Design review of a minibinder against a KTSC domain-containing protein from Phyllobacteriaceae

Target sequence: MGLFSTFFSPLKMAFTGTLVSQIDIPVSSGLTLSLRLKRDGYGKHYVVLAGFASGEYQYYRLELSEFADFASAVNAIDASIAANVRPPP

Starting binder, 89 residues: SQAEIDRILEDMERNMLRLDELMEDPDSSEDQLEEVFAKIMENFQDLLEEVVKEAPEEDAESVRNKLKFLRSIRRKFRRVFLIALRARQ

Predicted starting complex, target first:
């Protein structure tokens, strides 16, 4: 992968596949997290996890089982927050 | 359409790989490099236009994010090209 063709990977990730569902989470004035359910040309579903910050764009393709693992991890951290960082009444 | 986007992306990938080859070739001329760069700028413009064509049928925020992403990648690509071109002098 050369200097210029390295730019192609995020373009491919952003613009290929059929978008089925998208949920965006603005986490600051300069950062948005995006979860995208997509379907490829063979009908297979996958998830794209995306992050957009000023001058920075990150994309991760997750198979459905990998996304299930990711979702489990998120739930575990949320439970840990509830157990360790409970606000006073 | 997605068919148009896919065609633009295929052309863009070929042009970026070509630019990699020419930039690494000490015998390539500045004119050859600029010609391929111009084709890539045209690819970016074509992709932007396709995103705009889909705007009436997509969520406005989604379209805005796609346009912002494309402009950011194009800007960074142009900057890297100019730096690489100067380094050859």
């Amino acid at each position: 992968m050369g200097l210029f063709s390295t730019f192609f990977s995020p373009l491919k990730m952003a613009f290929t596949g059929t978008l089925v569902s998208q949920i965006d989470i603005p986490v600051s004035s300069g950062l948005t997290l995006s979860l995208r359910l997509k379907r490829d040309g063979y009908g297979k579903h996958y998830v794209v996890l995306a992050g957009f910050a000023s001058g920075e764009y990150q994309y991760y393709r997750l198979e459905l089982s990998e996304f299930a693992d990711f979702a489990s991890a998120v739930n575990a951290i949320d439970a840990s927050i509830a157990a360790n960082v409970r606000p006073p009444p | 359409s997605q068919a148009e986007i896919d065609r633009i992306l295929e052309d863009m990938e070929r042009n970026m790989l070509r630019l990699d080859e020419l930039m690494e070739d000490p015998d390539s001329s500045e004119d050859q490099l600029e010609e391929v760069f111009a084709k890539i700028m045209e690819n970016f413009q074509d992709l932007l236009e396709e995103v705009v064509k889909e705007a009436p049928e997509e969520d406005a925020e989604s379209v805005r994010n796609k346009l912002k992403f494309l402009r950011s990648i194009r800007r960074k690509f142009r900057r890297v090209f100019l730096i690489a071109l100067r380094a050859r002098q």

The site centers on a hydrophobic, helical stretch of the target that presents F4, F7, F8, L11 and F15, with strands carrying Y57 and Y59 alongside. The binder meets it mainly with helices 1 and 3, while helix 2 contributes F44, L47 and V51. All structures and outcomes here are computed, and only experiments could confirm them.

Each variant is compared with the parent, the best design up to that point. Mutations are always in the binder.

Variant 1 is F69M+I73Q, both in helix 3. F69 lies against target P10, L11, A14, F15, Y57 and Y59, and I73 against L11. The variant scores above the starting design and becomes the parent. M69 gives up A14 and F15 but keeps the rest, and Q73 still meets L11. A flexible methionine may fit between the target's helix and tyrosines more easily than a rigid ring, though either mutation could supply the gain.

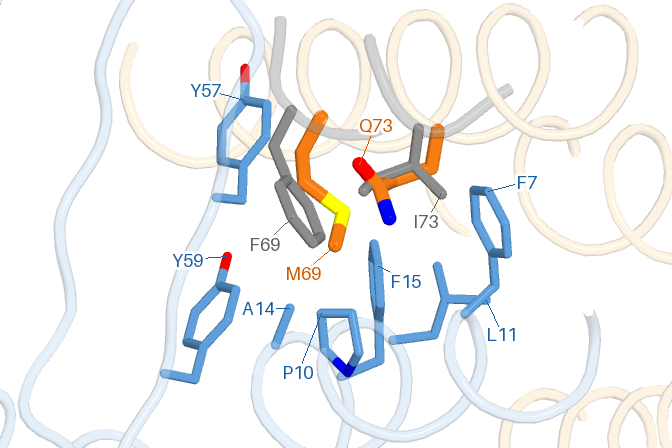
F69M+I73Q near target F7, P10, L11, A14, F15, Y57 and Y59, with old side chains gray, new ones orange and target residues blue. Throughout, dashed lines are the polar contacts of just the one model drawn; only those that persist from model to model count as bonds in the text.

Variant 2, M23F+V80A, alters helix 1 where M23 touches target F4, and helix 3 where V80 covers L3, F4 and F7. It scores about level with the parent, which stays. F23 holds on to F4, while A80 reaches only F7. Elsewhere, binder M69 picks up target F15 and binder S72 picks up Y57. These gains, or the larger ring, may offset the lost packing.

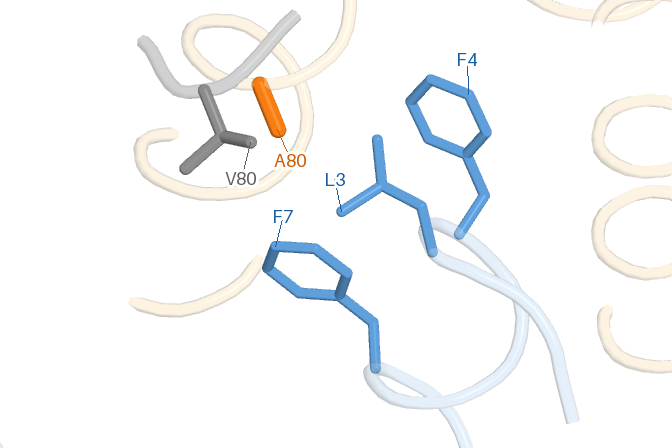
V80A beside target L3, F4 and F7.

Variant 3 combines S72K+F81D in helix 3. S72 hydrogen-bonds to the backbone of target G55, and F81 rests on target F4. It scores far below the parent, and no reliable binding mode is predicted. Aspartate would put a charge against an aromatic face, and lysine may be too long to reproduce the serine's bond.

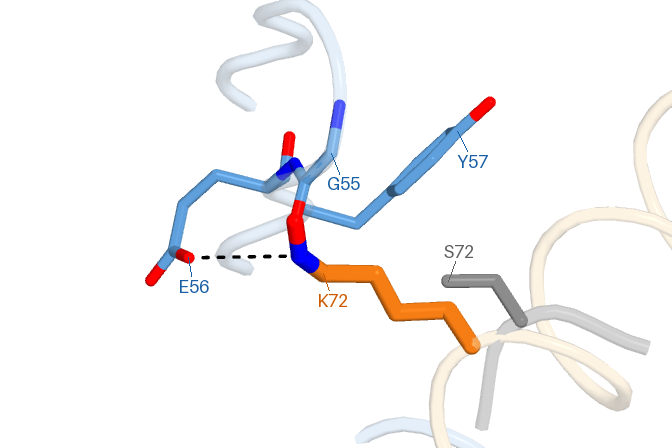
S72K with target G55, E56 and Y57.

Variant 4 is Q73N+A84G. Q73 contacts target L11, while A84, further along helix 3, only grazes L3 and F4. The pair scores far below the parent and leaves the binder's placement uncertain. Asparagine keeps the amide but shortens its reach. Both new residues also favor helices less than those they replace, so a less stable helix 3 is plausible.

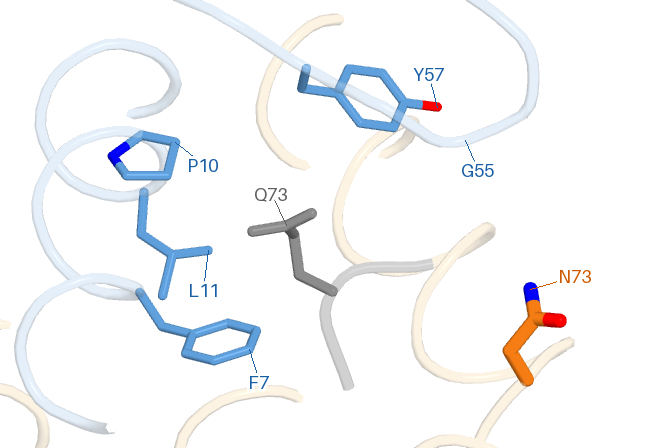
Q73N laid onto the parent's pose, near target F7, P10, L11, G55 and Y57.

Variant 5, M16L+Q73D, replaces the helix 1 methionine that lies across target S5, F7 and F8, along with the glutamine on L11. This scores far below the parent, without a dependable model of the complex. Aspartate would bring a short, charged side chain to a hydrophobic surface, and branched leucine may not follow methionine's path.

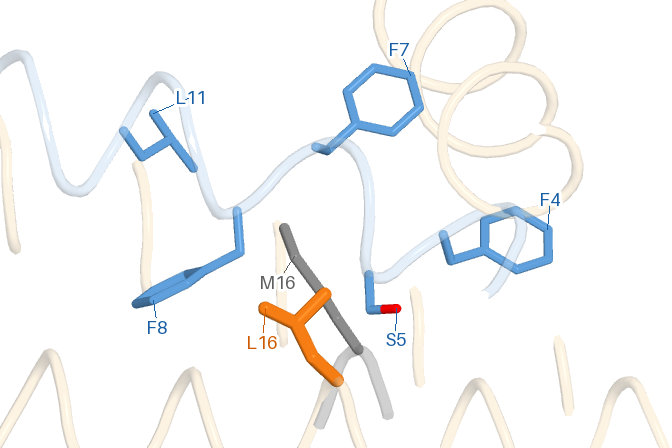
M16L placed on the parent's pose among target F4, S5, F7, F8 and L11.

Variant 6 is M16I+F77W. M16 touches target S5, F7 and F8, and F77 in helix 3 sits against F4 and F7. The variant scores below the parent. I16 trades F7 for F4, and W77 adds F8. Binder Q2, L9 and M12 gain contacts, but L17 leaves target S5 and S72 loses its bond to G55. The scattered changes suggest that the new shapes shift the binder into a poorer fit.

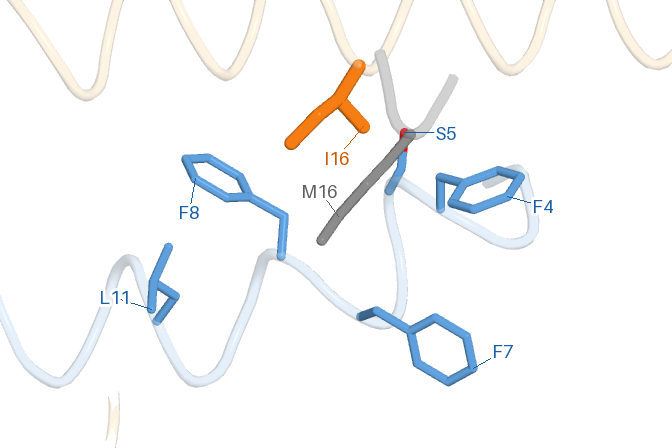
M16I with target F4, S5, F7, F8 and L11.

Variant 7 makes K66A+F77I in helix 3, where K66 leans on target F15 and F77 on F4 and F7. It scores far below the parent, and the prediction cannot place the binder with confidence. Both side chains shrink. Isoleucine is hydrophobic, but probably cannot replace a broad ring against the target's phenylalanines.

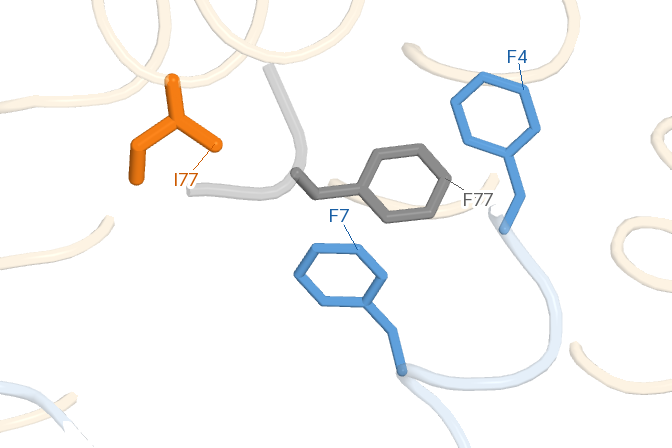
F77I overlaid on the parent's pose beside target F4 and F7.

Variant 8 is K68Y+F77D. K68 in helix 3 only brushes target Y57, whereas F77 is seated against F4 and F7. The result scores far below the parent, with no trustworthy complex. The likelier cause is D77, since burying a carboxylate among aromatic rings is costly. The tyrosine's own effect cannot be read from this pair.

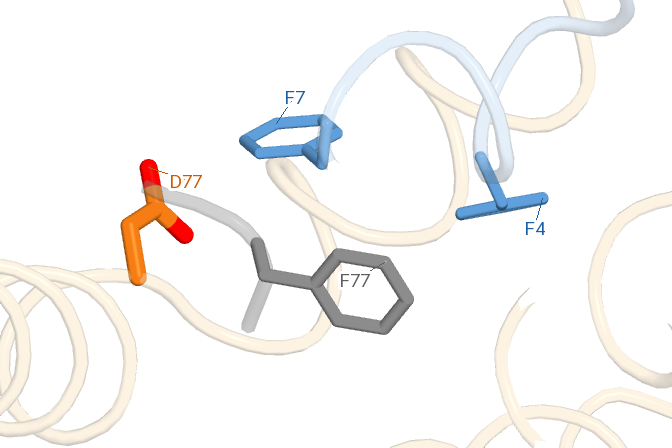
F77D set on the parent's pose next to target F4 and F7.

Variant 9, K76R+F77T, changes adjacent residues. K76 lies along target F7 and forms a salt bridge with E56, and F77 contacts F4 and F7. The variant scores far below the parent and has no well-defined binding mode. Arginine preserves the charge, so suspicion falls on the small, polar threonine. Every variant so far that removes the aromatic ring at 77 fares similarly, though each carries a second mutation.

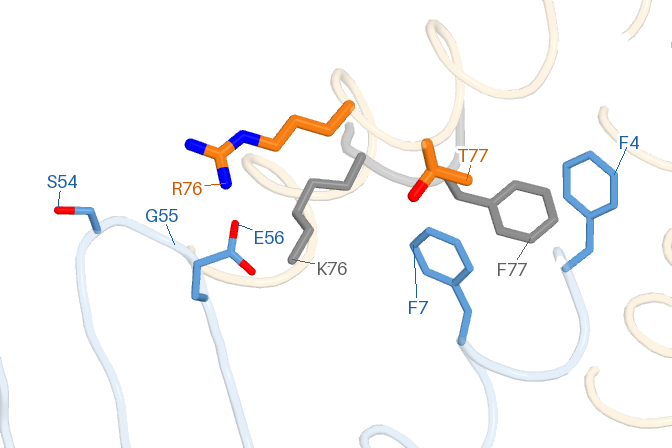
K76R+F77T laid onto the parent's pose, with target F4, F7, S54, G55 and E56.

Variant 10 is N65Q+K68D, in helix 3. N65 has no consistent target contact, and K68 makes only a glancing one with Y57. It scores above the parent, and both mutations carry forward. Q65 hydrogen-bonds to target Q22, D24 and R36, while D68 remains marginal at Y57. Glutamine's extra methylene appears to bring its amide within reach of these polar strand residues, although the charge reversal at 68 may also contribute.

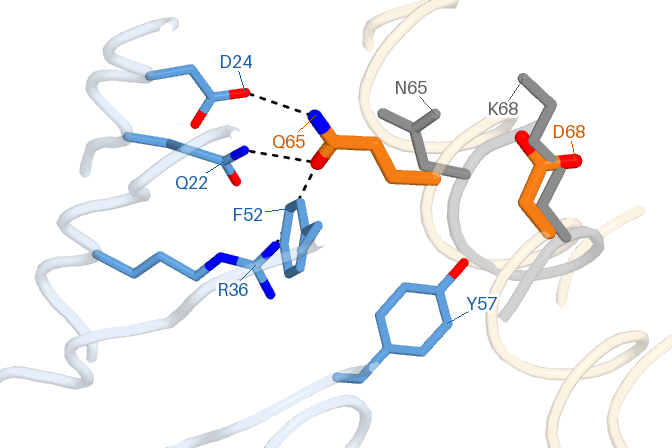
N65Q+K68D with target Q22, D24, R36, F52 and Y57.

Variant 11 introduces L9V+M12W in helix 1. L9 nestles against target F8, L11 and F15, and M12 just reaches L11. The pair scores below the parent. V9 keeps F8 but exchanges L11 and F15 for K12 and T16, and W12 contacts F8 and L11. Binder Q2, I5 and E13 gain contacts, while M16 and L17 lose target S5 and D20 loses its bond to G2. The bulky tryptophan may lever the helix away from the target's N-terminal end.

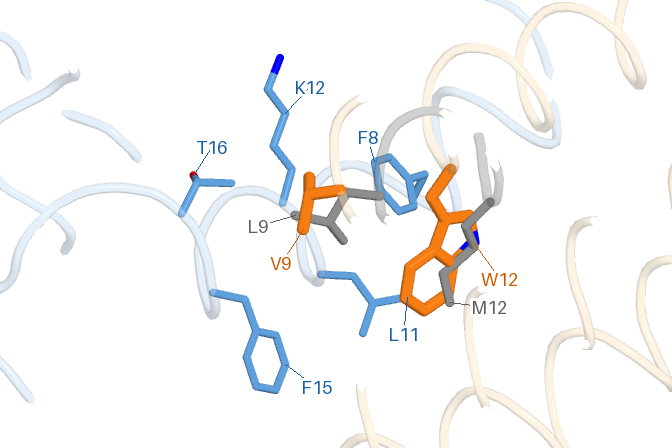
L9V+M12W beside target F8, L11, K12, F15 and T16.

Variant 12 is M69F+K76R. M69 now touches target P10, L11, A14, Y57 and Y59. K76 contacts F7, bonds to the G55 backbone and pairs with E56. The variant scores below the parent. F69 adds F15, but R76 keeps only F7, and binder Q65 loses its bond to target R36. The missing polar interactions probably outweigh the added packing. This agrees with variant 1 in favoring methionine at 69, without isolating it.

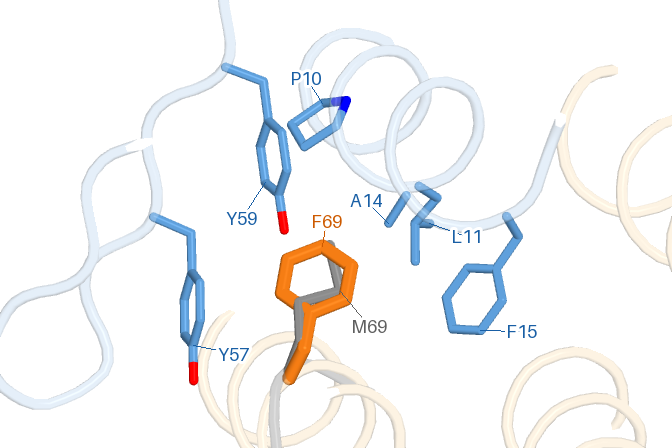
M69F among target P10, L11, A14, F15, Y57 and Y59.

Variant 13, Q2R+K66M, approaches target F15 from two helices. Q2 in helix 1 hydrogen-bonds to its backbone, and K66 in helix 3 rests against it. This scores far below the parent, and the modelled placement is unreliable. Arginine may fail to reproduce the glutamine's bond, but methionine should suit a phenylalanine, so the contacts do not readily explain so large a drop.

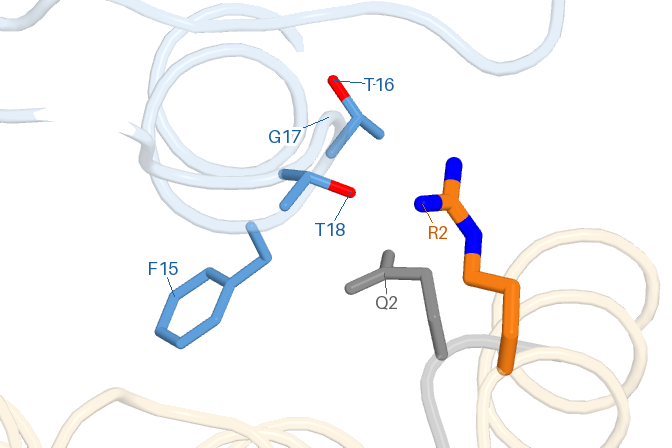
Q2R overlaid on the parent's pose near target F15, T16, G17 and T18.

Variant 14 is D20Q+K66V. D20 in helix 1 hydrogen-bonds to the backbone of target G2, L3, F4 and S5 and to the S5 side chain, while K66 touches F15. It scores far below the parent, with no convincing complex. Aspartate seems to cap the start of the target's helix, where exposed backbone NH groups favor a negative charge. A longer, neutral glutamine would do this poorly, though V66 may share responsibility.

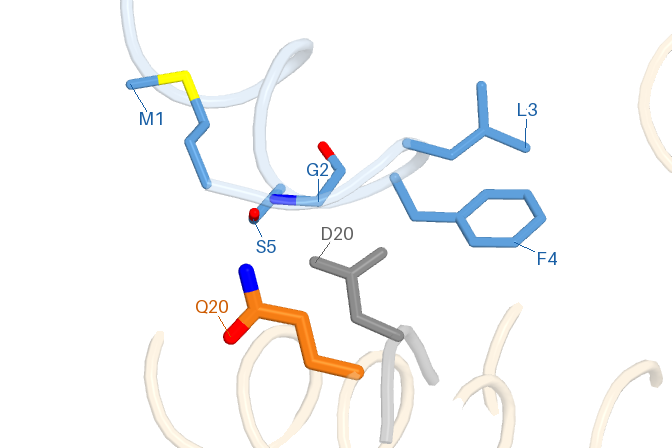
D20Q placed on the parent's pose beside target M1, G2, L3, F4 and S5.

Variant 15 makes S62T+K66D in helix 3. S62 scarcely reaches target L19, and K66 lies against F15. The variant scores far above the parent and replaces it. T62 packs against L19 and Q22 and hydrogen-bonds to Q22. D66 touches A14 and F15, forms a salt bridge with R36 and hydrogen-bonds to Y59. Binder M12 and D68 gain packing, while M69 loses target A14 and S72 its bond to G55. Aspartate plausibly turns repulsion from R36 into attraction, which alanine, methionine and valine could not provide. Threonine's share cannot be separated.

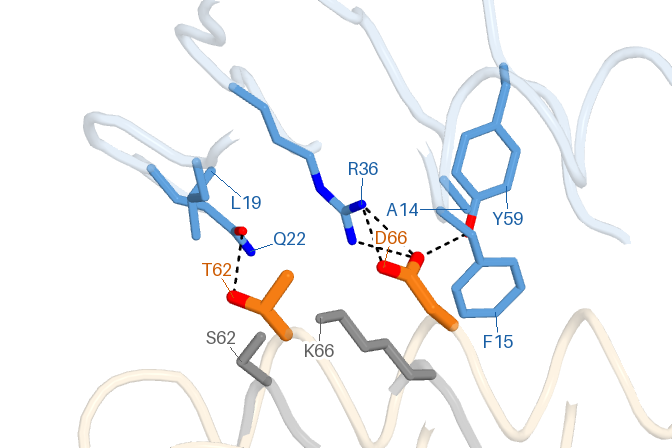
S62T+K66D with target A14, F15, L19, Q22, R36 and Y59.

Variant 16 is D20H+V51M. D20 holds the target backbone from G2 to S5, and V51 in helix 2 contacts F15. It scores far below the parent, and no clear binding mode emerges. Like glutamine, histidine lacks the compact carboxylate that likely makes the cap work. Methionine may also crowd F15.

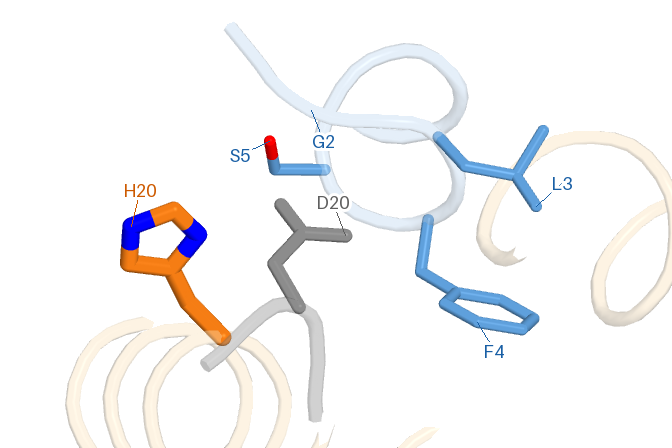
D20H set on the parent's pose near target G2, L3, F4 and S5.

Variant 17, M16I+F44A, replaces the methionine on target S5, F7 and F8 and the helix 2 phenylalanine on L11. The pair scores far below the parent, leaving the complex poorly defined. Because M16I still allows a modelled complex in variant 6, F44A is the stronger suspect, although the parents and partner mutations differ. Losing that ring could open a cavity beside target L11 and loosen the binder's own core.

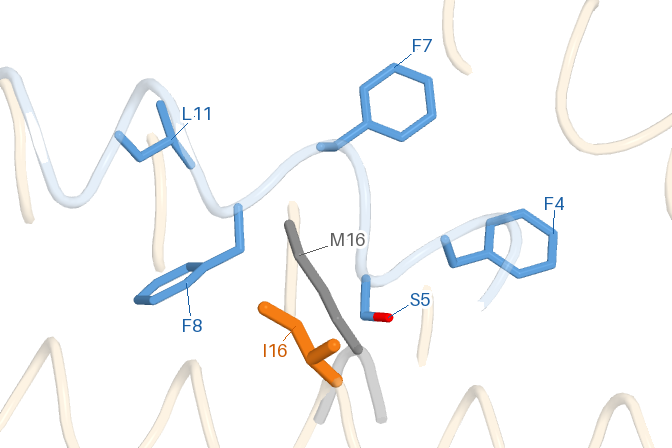
M16I laid onto the parent's pose, with target F4, S5, F7, F8 and L11.

Variant 18 is E13L+T62V. E13 in helix 1 lies against target F8, and T62 touches L19 and Q22 and hydrogen-bonds to the latter. It scores far below the parent, with no credible placement. Valine matches threonine's shape but lacks the hydroxyl, so the Q22 bond may matter. Leucine also removes a surface charge, and the contacts alone do not explain the size of the loss.

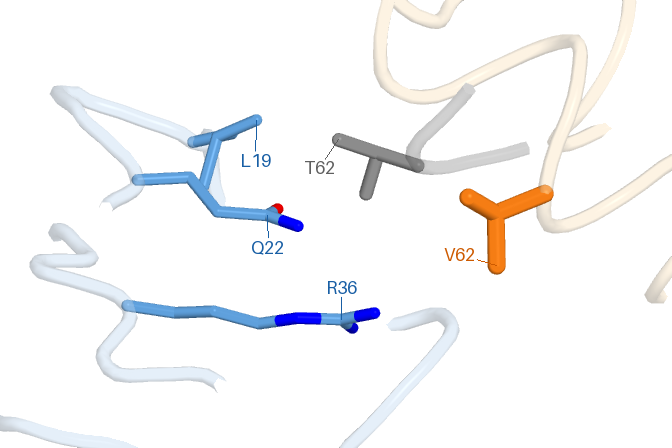
T62V overlaid on the parent's pose beside target L19, Q22 and R36.

The best design is variant 15, which carries S62T+N65Q+K66D+K68D+F69M+I73Q, all in helix 3. It scores far above the starting design, and its interface is predicted with confidence.

Final sequence: SQAEIDRILEDMERNMLRLDELMEDPDSSEDQLEEVFAKIMENFQDLLEEVVKEAPEEDAETVRQDLDMLRSQRRKFRRVFLIALRARQ

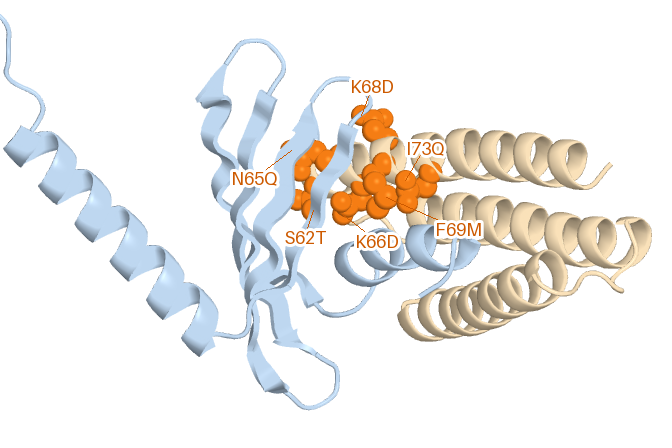
The whole final complex, with the target pale blue, the binder pale orange and side chains that differ from the start as orange spheres.

The predictions favor a hydrophobic center with well-placed polar groups around it, bearing in mind that mutations are only tested in pairs. Target F4, F7, F8 and L11 appear to want fitted nonpolar partners: leucine at binder position 9, methionine at 16, and phenylalanine at 44, 77 and 81. Binder L47, V51 and L70 cover target F15. Methionine is favored at 69, and glutamine at 73, where in the final model it touches L11 and bonds to the F7 backbone.

At the edges, the models favor D20 capping the target's helix and K76 reaching target G55 and E56. The improvement most clearly tied to new contacts is on the target's strands, where binder T62, Q65 and D66 offer a hydroxyl, a long amide and a negative charge to Q22, D24, R36 and Y59.

The predictions argue against shrinking or charging the central aromatics, replacing D20, shortening Q73, branching at 16 or removing the hydroxyl at 62. Tryptophan at 12 or 77 adds contacts in variants that still score below their parents. Positions 23 and 80 look more tolerant, at least when changed together.